Mutations in a minibinder designed against a DUF1934 domain-containing protein

The target was a DUF1934 domain-containing protein from Fusobacteriota.

Target sequence: MKLRVKTTDSFGENYDKTFEATKEESNVGIKYTYSDEHAKVRIFILKDKIQIIRDGDIRSNKLLKENQKTSFAYKASYMSRNFEIFTKSLTIVDKKISAVYSIFEEDEILNELTLDIIEL

Starting binder sequence: MEELFKKLIAMYRGEDEAIALYIDKNNEKRKAFFKRKGNEFVLVKSEKIDDEKEFYRQYKKVISKELR

Structure prediction before any mutation:
């Protein structure tokens, strides 16, 4: 199936790509799986949270929960870091997920992003 | 790419491009741009960044692309 992933950020950068993905449904939620040039990506859509896991040259694990500060683990060959995410809004409606969140390092904001994940 | 870096501060690897923020072997802070050629990233340009505040702003920008 086709999955469209869009982001915008506070630096004025835009990302909009469509991937060939595998969808798995269960009683606990939805899982999308796709690959880009550098990683296998798994997106878990749960009742009140989204988890995005990248596994490849870079390993990362984002957790988004509305109005909560959550951990964002990141590991690459040259460094490992723990960031934090605060999710201002998270909407899961039909075939569209929308989120607005900020990424922090040691209480300093690095970026603010919008994320849309759209099943096509 | 590793031959340029005394210390790699941040790196973004995209589909057709890569960007590195690093300290070179002369202890200068730099930003390098790479383009994919086959299975390799090839250096296109490197810019010296003298200002510490500007280097930190570039750090935020580069790491944010990586964390996207």
């Amino acid at each position: 199936m086709k999955l469209r992933v869009k982001t915008t950020d506070s630096f004025g950068e835009n990302y909009d790509k469509t991937f060939e993905a595998t969808k798995e449904e269960s009683n606990v939620g939805i899982k999308y799986t796709y690959s880009d040039e550098h990683a296998k990506v798994r997106i878990f859509i749960l009742k009140d949270k989204i988890q995005i896991i990248r596994d490849g040259d870079i390993r990362s694990n984002k957790l988004l929960k509305e109005n909560q500060k959550t951990s964002f683990a990141y590991k690459a060959s040259y460094m490992s870091r723990n960031f934090e995410i605060f999710t201002k809004s998270l909407t899961i409606v039909d075939k569209k997920i929308s989120a607005v969140y900020s990424i922090f390092e040691e209480d300093e904001i690095l970026n603010e992003l919008t994320l849309d994940i759209i099943e096509l | 790419m590793e031959e340029l870096f005394k210390k790699l501060i941040a790196m973004y690897r995209g589909e057709d491009e890569a960007i590195a923020l690093y300290i070179d072997k002369n202890n200068e802070k730099r930003k390098a741009f790479f383009k994919r050629k086959g299975n390799e990233f090839v250096l296109v340009k490197s810019e010296k960044i003298d200002d510490e505040k500007e280097f930190y702003r570039q750090y935020k920008k580069v790491i944010s692309k990586e964390l996207r």

All structures and outcomes described here came from prediction, and no affinity was measured.

The first variant carried the binder helix mutations K60->R, K61->R and E66->A, and its modelled interaction was stronger than that of the starting design. R60 kept the lysine's contact with target L110, added a hydrogen bond to that residue's backbone and reached target F11. R61 stayed against F11 and formed a salt bridge with target E13. A66 gave up the glutamate's packing against target I58 and Y74 but hydrogen-bonded to Y74 through its backbone. Arginine's broad, hydrogen-bonding tip may suit this mixed aromatic and acidic surface, although no mutation was isolated. The variant became the running best.

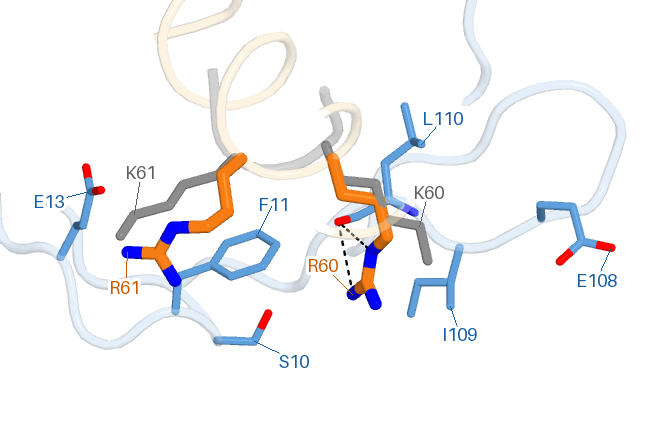
K60->R and K61->R near target F11, E13 and L110, with old side chains in gray, new ones in orange and target residues in blue. Dashes in these pictures mark polar contacts in a single prediction; a bond that most other predictions lack is treated as absent in the text.

Adding E2->F, K65->R and L67->V raised predicted affinity. In a binder loop, F2 lay against target Y78, giving that ring an aromatic partner where the glutamate had made no lasting contact. On the helix, R65 only grazed target E13, as the lysine had, while the smaller V67 lost target I103 but remained against F72, Y74 and F83. Binder R68 also gained a salt bridge with E13. The benefit could not be assigned to one mutation, and all three were carried forward.

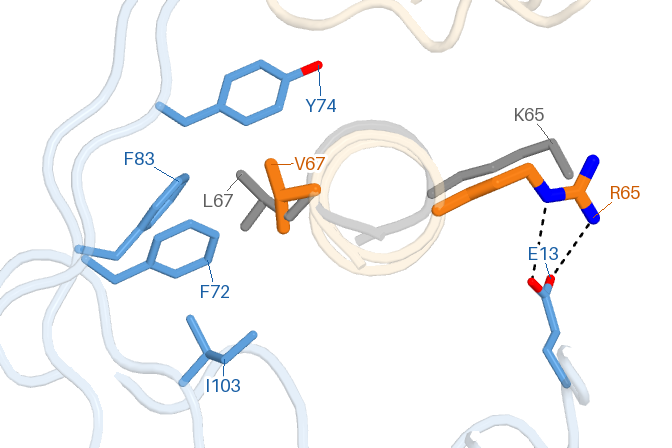
L67->V and K65->R with target E13, F72, Y74, F83 and I103.

R60->W, R65->K and R68->Y together were predicted to impair binding severely. The binder sat differently, with W60 leaving target L110 to contact D9, F11, I103, N111 and L113. K65 only skirted target H38 and R54, and the C-terminal Y68 stayed beside target Y15 but lost the salt bridge to E13. The tryptophan's contacts evidently did not make up for the combined disruption, and the running best was retained.

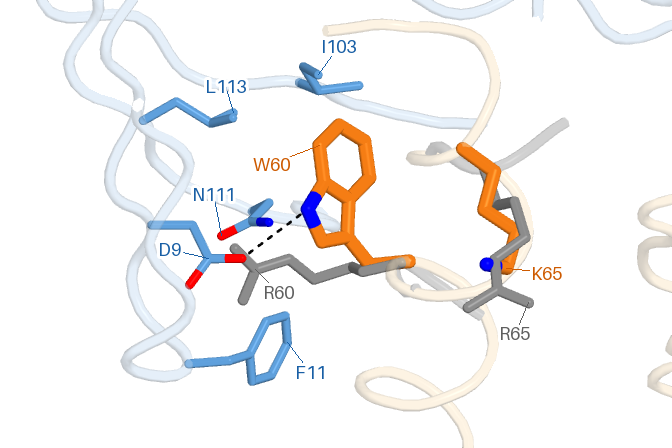
R60->W and R65->K near target D9, F11 and N111, with the old binder laid onto the new pose.

With R65->H, A66->W and R68->E, predicted affinity was far lower, and the variant was dropped. The binder could not be placed reliably, so its new contacts were unknown. A glutamate at position 68 might be repelled by target E13, the arginine's former partner, and a tryptophan might crowd target Y74.

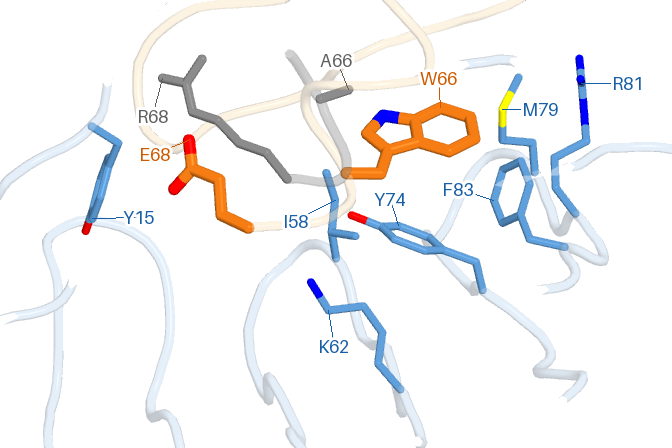
R68->E and A66->W with target Y15, K62, Y74 and M79.

The combination R13->K, Y59->V and R65->Y was predicted to be very harmful and was not kept. No trustworthy arrangement of the complex emerged. In the running best, binder R13, on the first strand, lay against target Y78, and R65 was marginally near target E13. Binder Y59 hydrogen-bonded to target R81 and E105 and rested against L110. Valine's inability to make those bonds or fill that space was one possible cause.

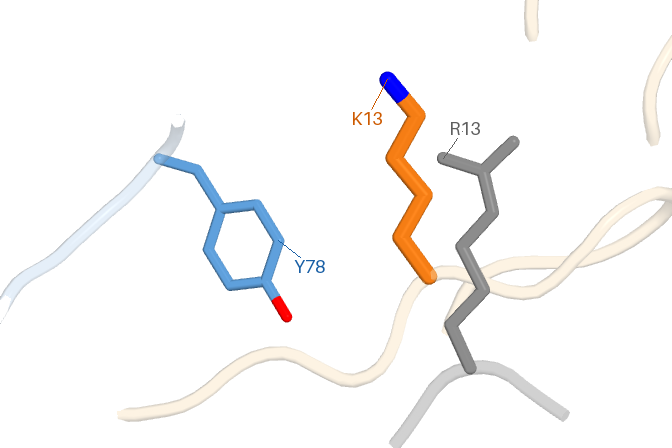
R13->K beside target Y78.

The modelled interaction became much weaker with F2->M, E15->Q and I63->L, which were discarded. The binder moved on the target, and M2 lacked the phenylalanine's contact with target Y78. In the loop after the first strand, Q15 removed a like-charge pairing with target E37 but also lost the backbone hydrogen bond to it. L63 still met target M79 and F83, so the more visible losses lay away from that helix position, including the backbone bond from binder I9 to target R81.

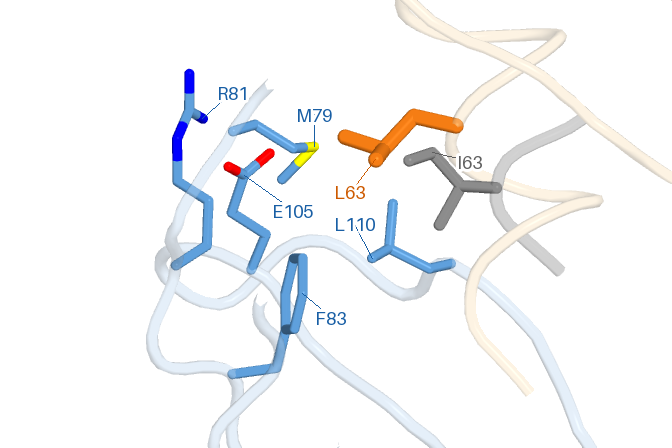
I63->L with target M79, R81 and F83.

R60->A, I63->F and A66->K lowered predicted affinity sharply and were not adopted. The position of the binder was too uncertain to read contacts from. Alanine would lack the reach of R60 toward target F11 and L110, phenylalanine might be too bulky beside target M79 and F83, and lysine would bring a positive charge near target Y74. These remained conjectures.

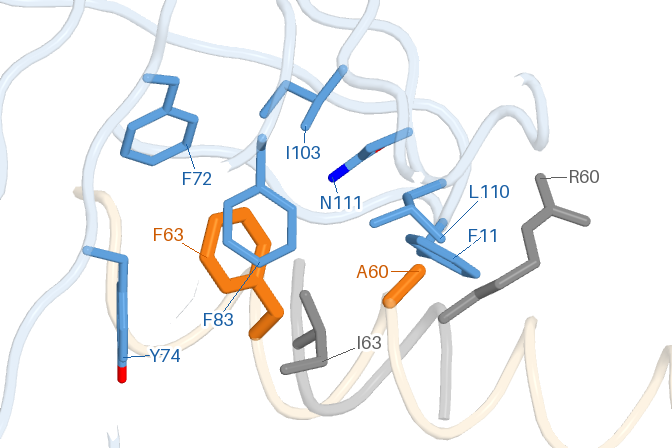
I63->F and R60->A near target F11, F83 and L110.

The single reversion A66->E was predicted to be harmless, with no clear benefit. The glutamate kept the backbone hydrogen bond to target Y74, added hydrogen bonds to Y74 and Y78, and lay against both rings and M79. Elsewhere, binder Y59 lost target L110 and binder R68 lost target Y15, which may have offset the gains. The result suggested that the alanine had contributed little to the first variant's advantage, but A66 stayed in the running best.

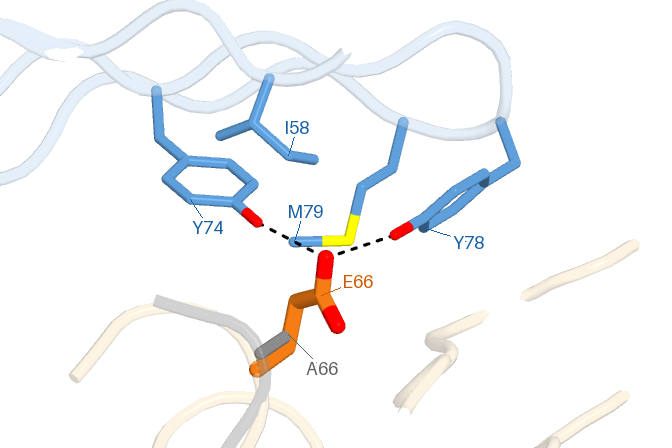
A66->E with target I58, Y74, Y78 and M79.

A variant with L8->F, R60->K and R68->K was predicted to bind far more weakly and was set aside. On the first strand, F8 made only glancing contact with target Y78, where the leucine had fitted closely, and binder F2 lost that ring too. K60 retained contact with target L110 but lost both its backbone hydrogen bond and target F11. K68 left target Y15 and formed salt bridges with D9 and E13. Charge was conserved, so poorer packing around the target's aromatic rings was a plausible explanation.

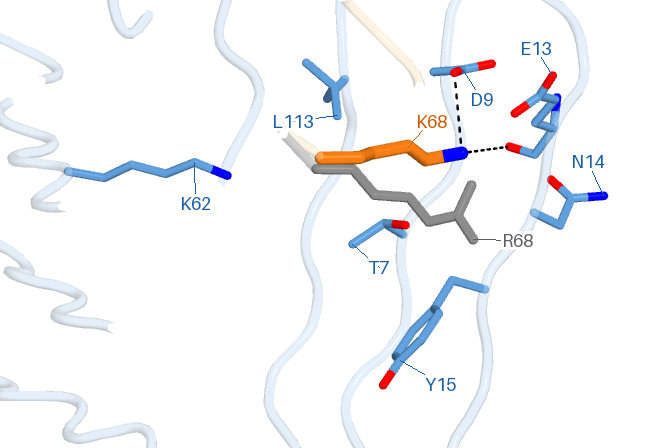
R68->K with target D9, E13, Y15 and L113.

Predicted affinity was essentially unchanged by Y59->F, R60->I and R61->Q. With the binder somewhat repositioned, F59 traded the tyrosine's hydrogen bonds for packing against target M79, R81 and F83. I60 contacted target F11, F83 and L110, and Q61 stayed on F11 while replacing the salt bridge to target E13 with a hydrogen bond. Nonpolar contact therefore seemed able to stand in for several polar interactions on this helix face. The running best did not change.

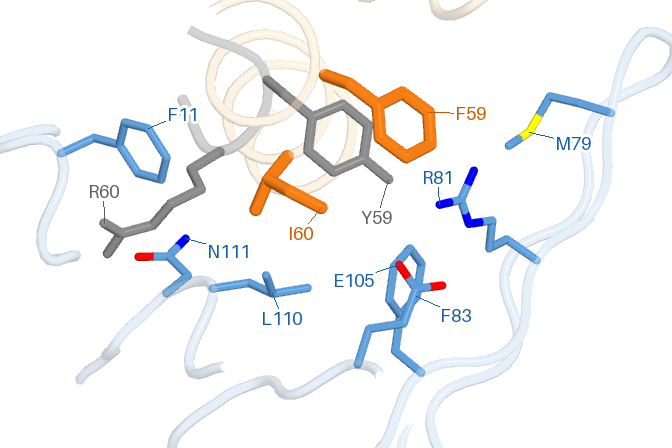
R60->I and Y59->F with target F11, M79, R81, F83 and L110.

I9->L, E15->L and R61->K were jointly predicted to impair binding and were not retained. L9 preserved the first strand's bond to target R81, as expected for an interaction made by the backbone. L15 touched target E37 without the glutamate's backbone hydrogen bond, and K61 remained against target F11 but no longer paired with E13. Binder R13 also lost its backbone bond to target H38, so a loosened loop may have contributed.

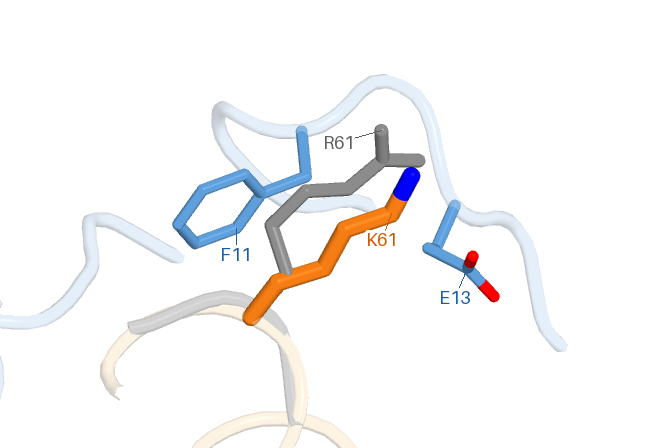
R61->K with target F11 and E13.

On its own, R57->Y strengthened the modelled interaction. The arginine at this helix position had made no persistent contact, whereas the tyrosine rested against target F11, a loop residue already contacted by binder R60 and R61. The ring probably helped by covering more of that hydrophobic side chain. This variant became the running best.

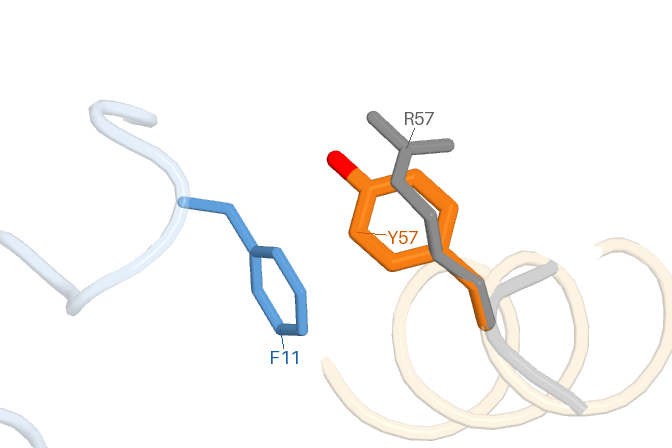
R57->Y beside target F11.

R13->I alone made no appreciable difference to predicted affinity. The isoleucine kept the backbone hydrogen bond to target H38 and the contact with target Y78, and also leaned against H38. This strand position apparently did not need a positive charge. The mutation was not carried forward.

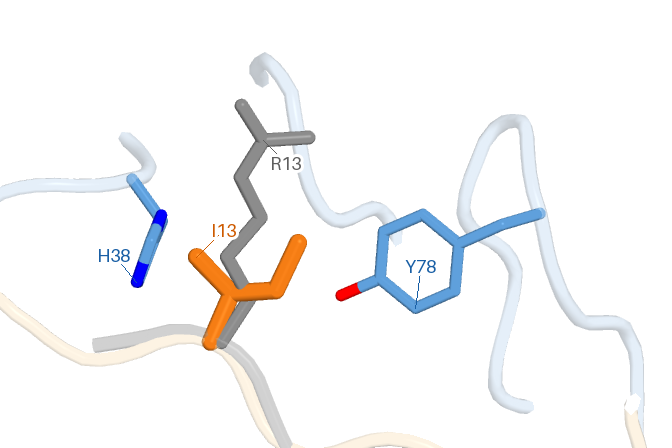
R13->I with target H38 and Y78.

A10->S, Y59->R and S64->T were predicted to do substantial harm, and the running best stood. S10 on the first strand was peripheral, like the alanine before it. R59 formed a salt bridge with target E105 but put a positive charge near target R81 and lost the contact with L110. T64 kept the hydrogen bond to target N111 and added contact with I103. Repulsion from R81 may have mattered, particularly as the backbone bond from binder I9 to that residue also disappeared.

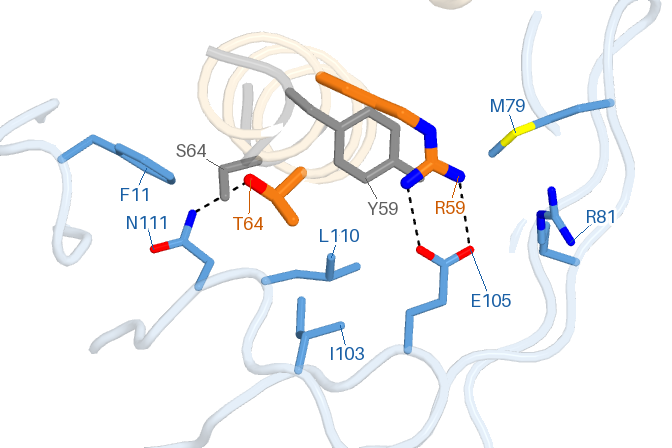
S64->T and Y59->R with target R81, I103, E105 and N111.

The modelled interaction was about as strong as the running best's after R13->I, K48->R and V67->L, so none was adopted. I13 again held target H38 and Y78, and position 48, on the binder's fourth strand, stayed out of the interface. L67 regained target I103 alongside F72, Y74 and F83. This hydrophobic patch appeared to accept either aliphatic residue.

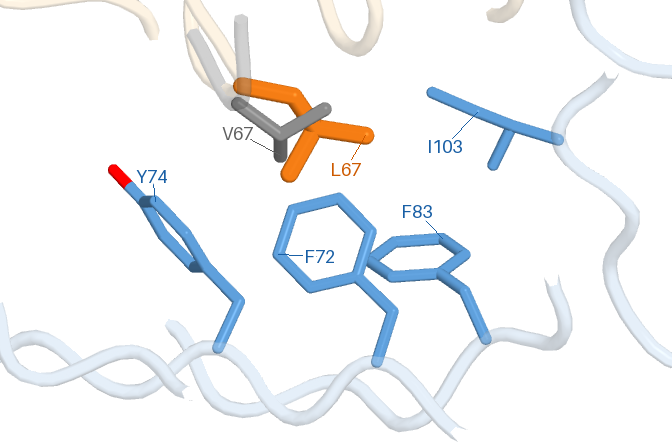
V67->L with target F72, Y74, F83 and I103.

Predicted affinity fell with R13->D, E15->R and I63->T, and the variant was dropped. D13 kept the arginine's contacts with target H38 and Y78. R15 touched target E37 but, despite its opposite charge, formed no salt bridge and lost the backbone hydrogen bond. The smaller, more polar T63 retained target F83 but lost M79, and binder A66 lost its bond to target Y74. Either the altered loop or the reduced hydrophobic contact could have been responsible.

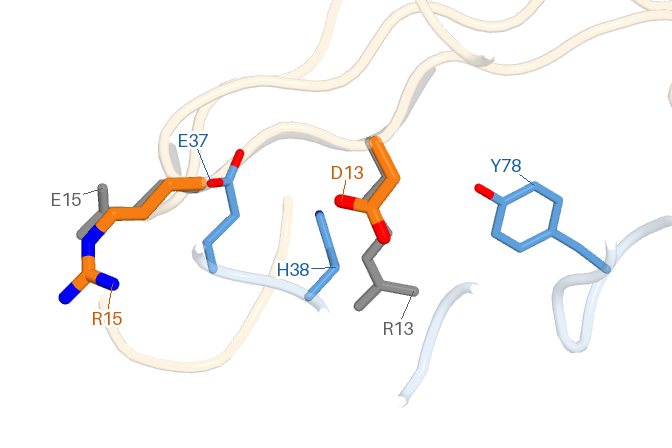
R13->D and E15->R with target E37, H38 and Y78.

E15->H, Y57->V and R68->Q weakened the modelled interaction and were not kept. H15 disengaged from target E37, and V57 did not reach target F11, consistent with the benefit of a ring there. Q68 exchanged target E13 and Y15 for a hydrogen bond to D9 and contact with L113. Binder R65 also lost a salt bridge to E13 that was present in the running best. Each mutation removed a contact, and their effects could not be separated.

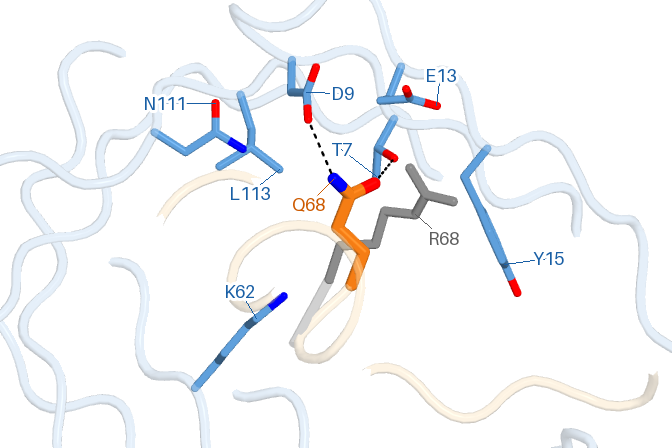
R68->Q with target D9, E13, Y15 and L113.

The single mutation I63->M was predicted to be neutral. Methionine stayed against target M79 and exchanged F83 for L110, suggesting that a flexible nonpolar side chain could find comparable packing in this region. The running best kept its isoleucine.

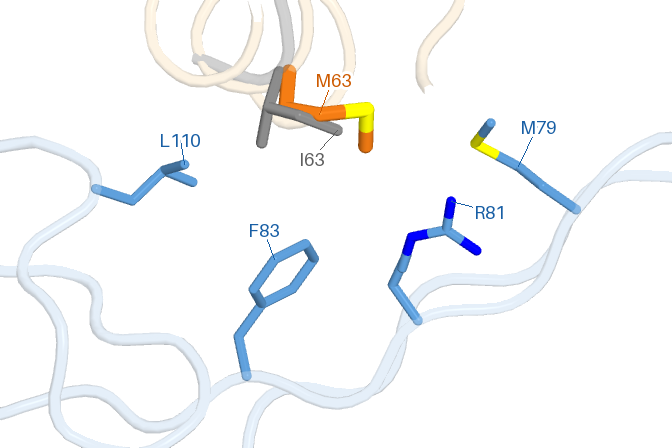
I63->M with target M79, F83 and L110.

The best design overall carried E2->F, R57->Y, K60->R, K61->R, K65->R, E66->A and L67->V. Its predicted affinity was far higher than that of the starting design, and its interface was modelled with confidence.

Final binder sequence: MFELFKKLIAMYRGEDEAIALYIDKNNEKRKAFFKRKGNEFVLVKSEKIDDEKEFYYQYRRVISRAVR

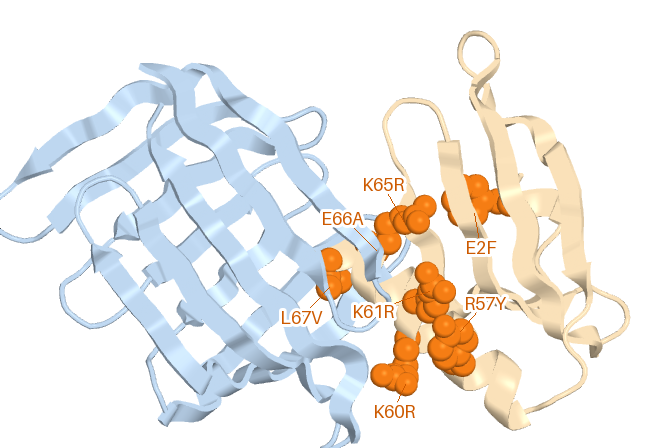
The whole final complex, with the target in pale blue, the binder in pale orange and side chains that differ from the start as orange spheres.

Taken together, the predictions favored a binder helix that covered the target's hydrophobic side chains. Tyrosine at binder position 57, against target F11, was the only gain traced to a single mutation. Arginines at 60 and 61 served F11, L110 and E13, although isoleucine and glutamine were tolerated there together with F59. An aromatic residue was favored at 59, near target R81, isoleucine or methionine at 63, against target M79, and valine or leucine at 67, against target F72, Y74 and F83. Binder S64 hydrogen-bonded to target N111, R65 and R68 paired with target E13, and position 66 accepted alanine or glutamate.

Outside the helix, the favored design placed binder F2, M11 and R13 against target Y78 and made backbone hydrogen bonds from binder positions 9, 13 and 15 to target R81, H38 and E37, respectively. Position 13 also accepted isoleucine. Every variant that replaced binder E15 or R68 had lower predicted affinity, even though E15 sat near a like charge. The predictions also disfavored variants with valine or arginine at 59, alanine or tryptophan at 60, leucine, phenylalanine or threonine at 63, and tryptophan or lysine at 66. All of these were tested alongside other mutations, so they remained cautions rather than established individual effects.